The target is the ribosomal processing cysteine protease Prp from Erysipelothrix sp.

Target sequence: MISVIFNKQDDKFVSMTVTGHANFDDLGEDVVCAGVSSIIFGALNGFDELAKDNFDIVVTENLITVNVLESVCISDKLLSFVHLQLKTVEQQYSDNIGITIMEV

Starting nanobody, numbered sequentially along the chain: QVQLQESGGGLVQAGGSLRLSCAAAGRTDSIKFVGWFRQAPGKEREFVGTMDWRNGGTYYADSVKGRFIISRDNAKNTVYLQMNSLKPEDTAVYYCAAKIAYRRPGSDADYWGQGTQVTVSS

A model of the two together, with the target as the first chain:
């Protein structure tokens, strides 16, 4: 099961943390994991291209973290968009992905 | 464009160590990851390990975890592969590879070096 945790502060997204097998799908029998991975890595490239240096991105074997360095309109909108994309998948495949929003 | 040049291959006895180097040149500011692949005779090219260019985070294939260590010299734009406790099955051509986008670890790369031969004798 893929776990995605978004943190919000003052009604703005400030981080995204992905755990589970989202960044490791070498034997892809699970179409949902492949779809989620595509959304996540597409988002990372988008953050880097559209809001350069506004995100701190860490990708490891078991963990992907994205932290907002400066809370501005573009960073919140980009994370909100990723949240909606992942939520769309979760609504059909809740056994495969869980999404949590936490206030910090 | 990114250019990659490997060095440091050679013949080594089982149980020994060897350090490979990969010098990166060109548009190195576009690199997200630099890593290593290998291809043994008659086998498909296999992922060895990768390093995040910006933060130094590493990820390794299970077959080499605990034995191989990727490191970087930022001043020289050089990535190293320290290979310890070498086994005959580690014999392969080792390739340095660079990714200019975020993709799954172990996925294919955008730029490749020419390769360096590592031979581990029993």

All structures and effects described here are computed predictions, and none has been confirmed by experiment.

Problem: The starting nanobody is the first reference. Its Val34, in CDR1, makes no lasting contact with the target. What does p.Val34Ile do?

Solution: The mutation is predicted to be neutral and is not kept. The slightly larger isoleucine does not engage the target either.

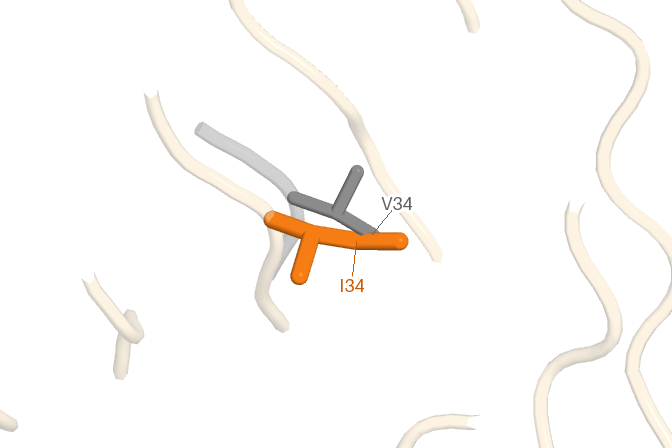
The binder's p.Val34Ile, with the old side chain gray and the new one orange; target residues, blue in other close-ups, are too distant to appear. Here and below, any dashes link polar atoms that lie close in one sampled model; the text counts only contacts that most of the models share.

Problem: In the binder's CDR3, Arg103 grazes target Phe41, while Arg104 lies against target Phe41 and Asp25, forming a salt bridge with the latter. How do p.Arg103Gln and p.Arg104Val fare together?

Solution: They are predicted to weaken binding, and the variant cannot be placed reliably on the target. Losing positive charge near Asp25 is a plausible cause.

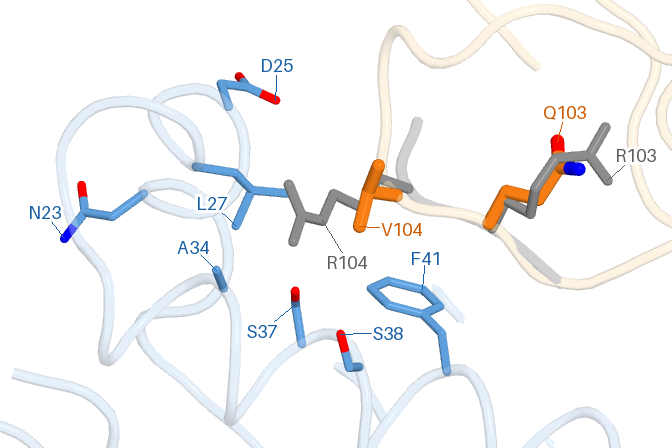
Mutations p.Arg103Gln and p.Arg104Val, with target residues including Asp25 and Phe41.

Problem: Also in CDR3, Ala101 brushes target Asn45, and Gly106 has no consistent partner. What follows from p.Ala101Phe with p.Gly106Ser?

Solution: The modelled interaction gets stronger, and this variant becomes the reference. Phe101 rests against Asn45, and Ser106 hydrogen-bonds to target Glu61 through both backbone and side chain. Binder Pro105 now meets target Thr60, although binder Lys65 loses its salt bridge to Glu61. The broad ring, the new hydroxyl or both may account for the gain.

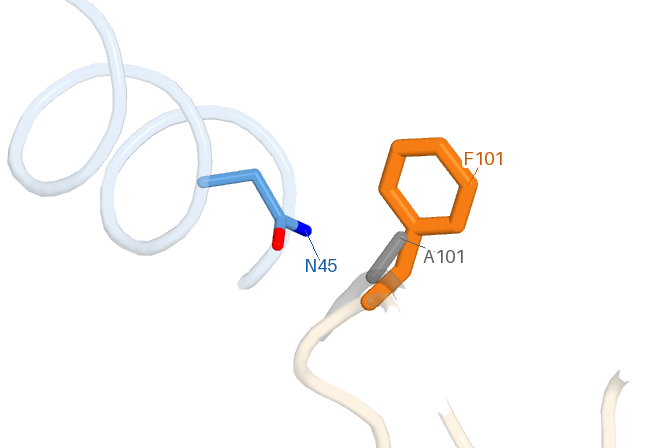
Mutation p.Ala101Phe beside target Asn45.

Problem: Binder Phe33, in CDR1, only skims target Val59. Does p.Phe33Leu matter?

Solution: Predicted binding is about the same, so the reference stands. Leu33 has no stable contact, while binder Asn55 gains a hydrogen bond to the backbone of target Ile57. The aromatic ring seems dispensable here.

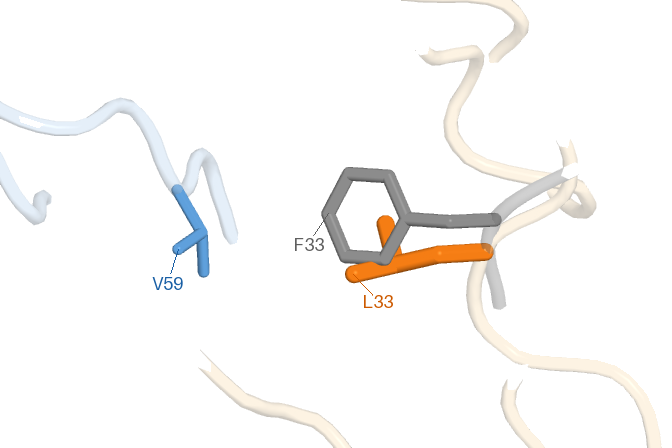
Mutation p.Phe33Leu beside target Val59.

Problem: Binder Lys32, in CDR1, forms a salt bridge with target Asp48. Binder Arg104 now hydrogen-bonds to the backbone of target Ala22 and leans on target Phe24 and Phe41. What happens with p.Lys32Tyr and p.Arg104Tyr?

Solution: The pair is predicted to be strongly deleterious, with no dependable binding geometry. Neutral, stiff rings probably substitute poorly for flexible cations on this acidic surface.

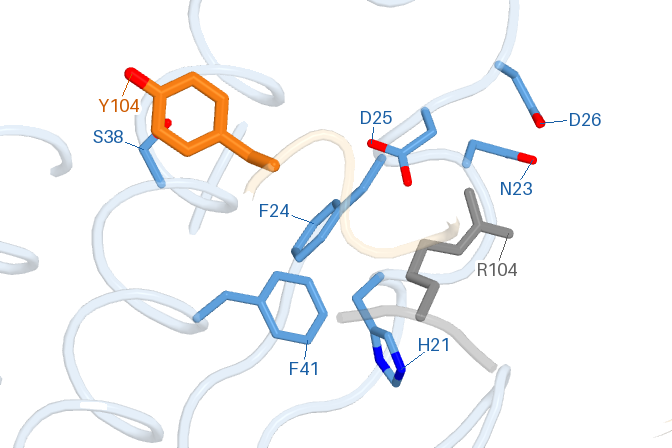
Mutation p.Arg104Tyr, overlaid on the reference pose near target Phe24, Asp25 and Phe41.

Problem: Binder Tyr102, in CDR3, sits against target Leu44, Asn45, Asp48, Ile57 and Val59, and its backbone hydrogen-bonds to Asn45. What is the effect of p.Tyr102Trp together with p.Arg104Gly, which removes the arginine just described?

Solution: The modelled interaction gets weaker. Trp102 keeps most of the tyrosine's contacts and hydrogen-bonds to Asp48, whereas Gly104 scarcely reaches target Asp25 and Phe41. This points toward the missing arginine, though neither mutation is tested alone.

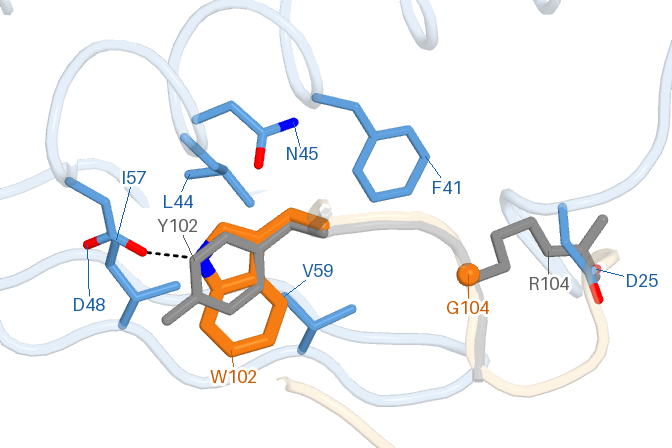
Mutations p.Tyr102Trp and p.Arg104Gly, with target residues including Asp25, Phe41, Asn45 and Asp48.

Problem: Binder Phe101 contacts target Asn45, and binder Ser106 hydrogen-bonds to target Glu61. What do p.Phe101Gly and p.Ser106Asp bring?

Solution: They are predicted to diminish binding sharply, and no trustworthy complex emerges. Glycine gives up the ring and may loosen the loop, while aspartate could repel Glu61.

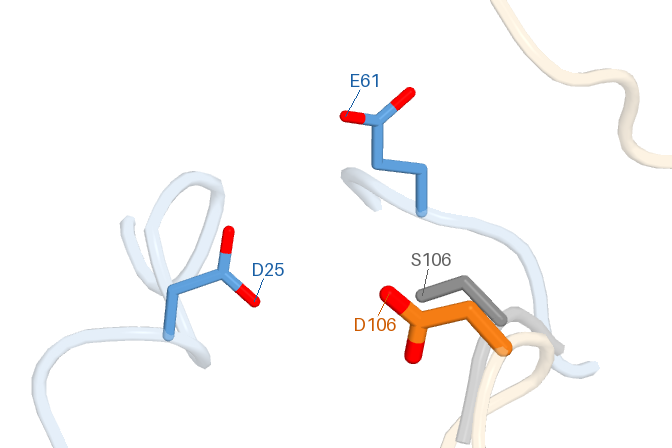
Mutation p.Ser106Asp with target Asp25 and Glu61.

Problem: Binder Asn55, in CDR2, lightly touches target Val58, while binder Tyr102 covers the patch around target Leu44 and Ile57. How does a variant with p.Asn55Asp and p.Tyr102Arg compare?

Solution: Its modelled interaction is far weaker and its placement uncertain. Arginine may suit that partly hydrophobic patch poorly, and aspartate adds negative charge near an already acidic target strand.

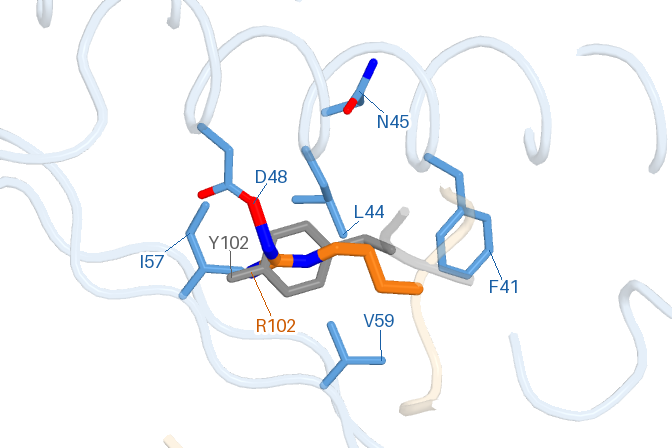
Mutation p.Tyr102Arg among target residues including Leu44, Asp48 and Ile57.

Problem: Binder Arg54, in CDR2, forms a salt bridge with target Asp48, which binder Tyr102 also touches. What comes of p.Arg54His plus p.Tyr102Val?

Solution: A large loss of binding is predicted, without a reliable pose. Shorter, mostly uncharged histidine is unlikely to preserve the salt bridge, and valine probably cannot span the surface that tyrosine covers.

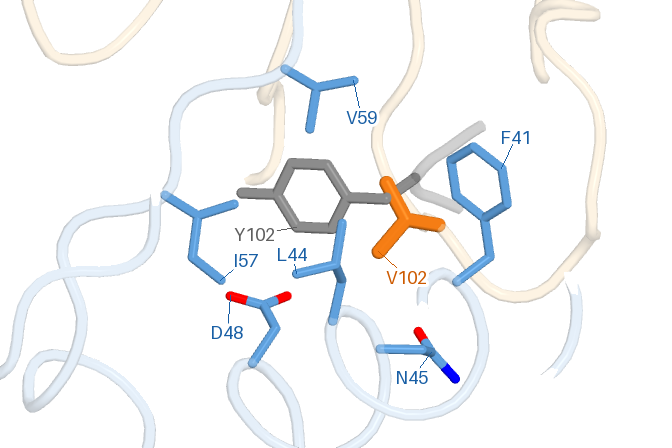
Mutation p.Tyr102Val with target residues including Asn45 and Asp48.

Problem: Binder Tyr59, in CDR2, has no persistent target contact in the reference. What if p.Tyr59His accompanies p.Tyr102Val instead, leaving binder Arg54 intact?

Solution: This too is predicted to weaken binding greatly, and the arrangement is again unresolved. The shared loss of Tyr102 is the likeliest explanation, although both valine variants carry a second mutation.

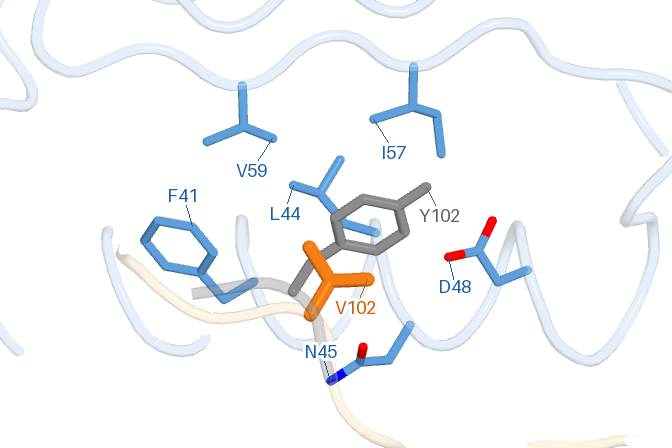
Mutation p.Tyr102Val with target residues including Leu44, Ile57 and Val59.

Problem: Binder Asn55 just reaches target Val58. What does lengthening its side chain through p.Asn55Gln do?

Solution: The modelled interaction hardly changes, and asparagine stays. Gln55 hydrogen-bonds to target Asp56, but such a bond may do little more than replace one with water.

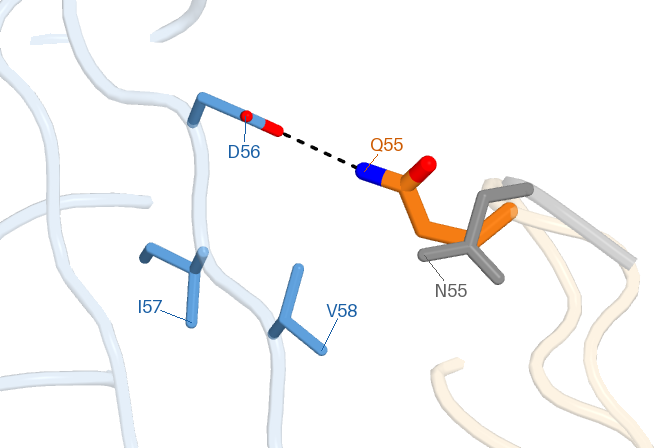
Mutation p.Asn55Gln alongside target Asp56, Ile57 and Val58.

Problem: Binder Val34 still lacks a lasting target contact. What does p.Val34Ile do in a reference that carries Phe101 and Ser106?

Solution: This time it is predicted to be beneficial, and the variant becomes the reference. Ile34 has no regular target partner either, so the contacts do not explain the gain.

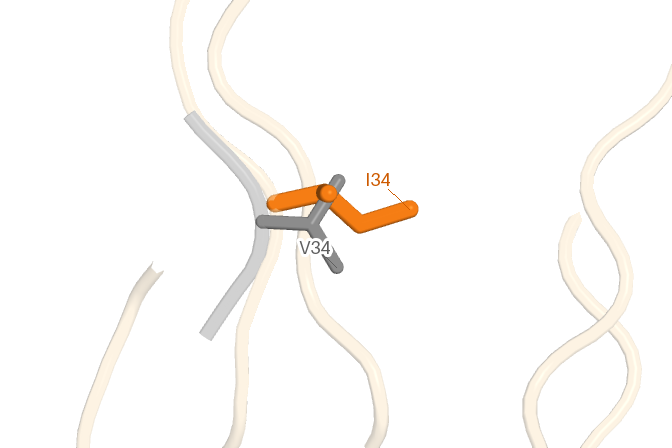
Mutation p.Val34Ile, with no target residue near enough to draw.

Problem: Binder Arg103 skims target Phe41 and Val59. Binder Arg104 now lies along target Asn23, Phe24, Asp25 and Phe41, hydrogen-bonding to the Asn23 backbone. How do p.Arg103Met and p.Arg104Gln perform?

Solution: The combination is predicted to be deleterious. Met103 grazes Phe41, and Gln104 retains only the Phe41 contact. Target Glu61 gains binder Tyr59 as a neighbor but loses binder Pro105 and its hydrogen bonds with binder Ser106. One or both arginines may therefore help seat the rest of CDR3.

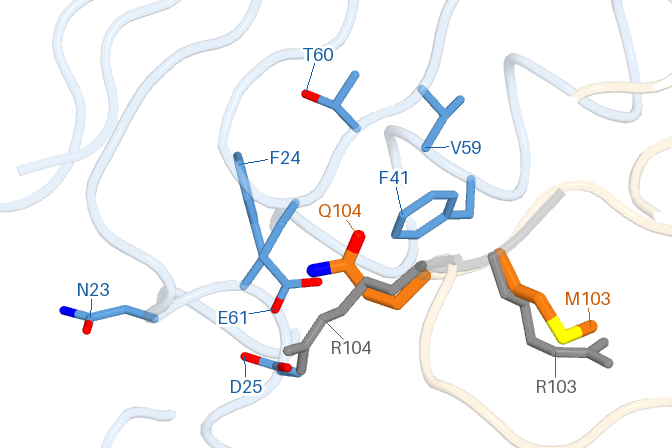
Mutations p.Arg103Met and p.Arg104Gln, with target residues including Asn23, Asp25, Phe41 and Glu61.

Problem: Binder Ser107, in CDR3, makes only glancing contact with target Asp25. What results from p.Ser107Ala?

Solution: It is predicted to diminish binding. Ala107 loses even that contact. The hydroxyl may support the loop or suit its polar surroundings, but so faint a contact explains little.

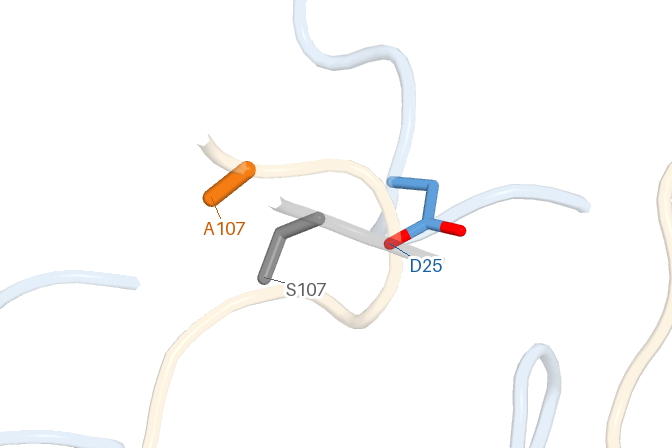
Mutation p.Ser107Ala near target Asp25.

Problem: Binder Phe101 and Tyr102 both press against target Asn45, and the tyrosine also meets target Leu44, Asp48, Ile57 and Val59. What about p.Phe101Trp with p.Tyr102Glu?

Solution: The modelled interaction gets much weaker, and no convincing pose remains. Glutamate would put a negative charge beside Asp48 and hydrophobic side chains, a likely mismatch. The tryptophan's contribution cannot be separated.

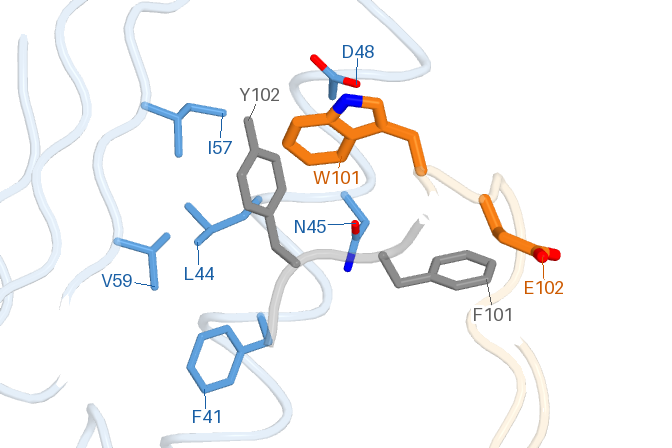
Mutations p.Phe101Trp and p.Tyr102Glu, overlaid on the reference pose near target Leu44, Asn45 and Asp48.

Problem: Binder Phe33 now rests on target Val59, and binder Asp52, in CDR2, brushes target Ile57. What do p.Phe33Leu and p.Asp52Asn do together?

Solution: They are predicted to boost binding greatly, and both are kept. Leu33 maintains the Val59 contact, while Asn52 settles against target Val58 and hydrogen-bonds to the Val59 backbone. Binder Arg54 gains a salt bridge to target Asp53 and lies against target Lys52, hydrogen-bonding to its backbone. Asparagine removes a negative charge and supplies a hydrogen-bond donor, which may let CDR2 approach the acidic strand. The earlier neutral result for p.Phe33Leu fits this reading, but comes from a different reference.

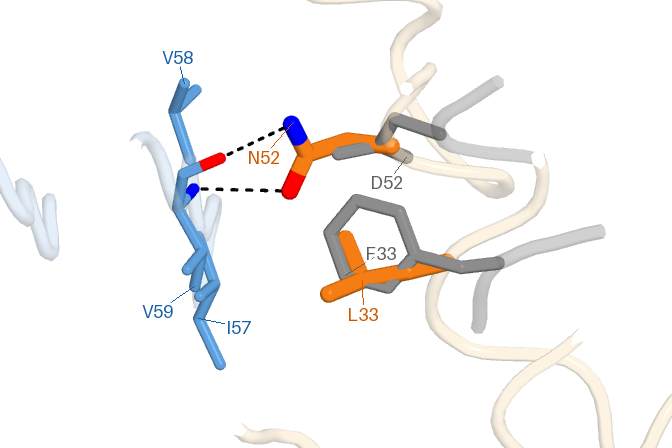
Mutations p.Phe33Leu and p.Asp52Asn beside target Ile57, Val58 and Val59.

This variant is the best overall. It carries p.Phe33Leu, p.Val34Ile, p.Asp52Asn, p.Ala101Phe and p.Gly106Ser, and is predicted to bind far more strongly than the starting nanobody, through a confidently modelled interface.

Final sequence: QVQLQESGGGLVQAGGSLRLSCAAAGRTDSIKLIGWFRQAPGKEREFVGTMNWRNGGTYYADSVKGRFIISRDNAKNTVYLQMNSLKPEDTAVYYCAAKIFYRRPSSDADYWGQGTQVTVSS

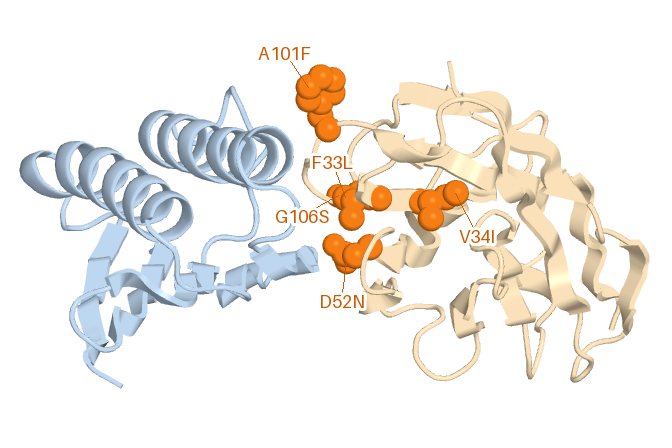
The final complex, with the target pale blue, the binder pale orange and side chains that differ from the start as orange spheres.

The predictions favor a binder that covers the target's hydrophobic patch and offers cations or hydrogen-bond donors to the surrounding acids. In CDR3, that means an aromatic Tyr102 over target Leu44, Asn45, Ile57 and Val59, with Phe101 against Asn45. The long, positive Arg104 pairs with target Asp25 and Glu61, Pro105 lies along target Val59 to Glu61, and small hydroxyl side chains suit binder positions 106 and 107.

In the other loops, they favor positive Lys32 and Arg54 facing target Asp48, a hydrophobic residue at 33 against target Val59, and neutral amides at 52 and 55 that hydrogen-bond to the target strand. Binder Ile34 appears to help indirectly, depending on context.

They disfavor variants that replace binder Arg104, put a small or charged residue at 102, or add negative charge facing the target, though these lessons rest on paired mutations.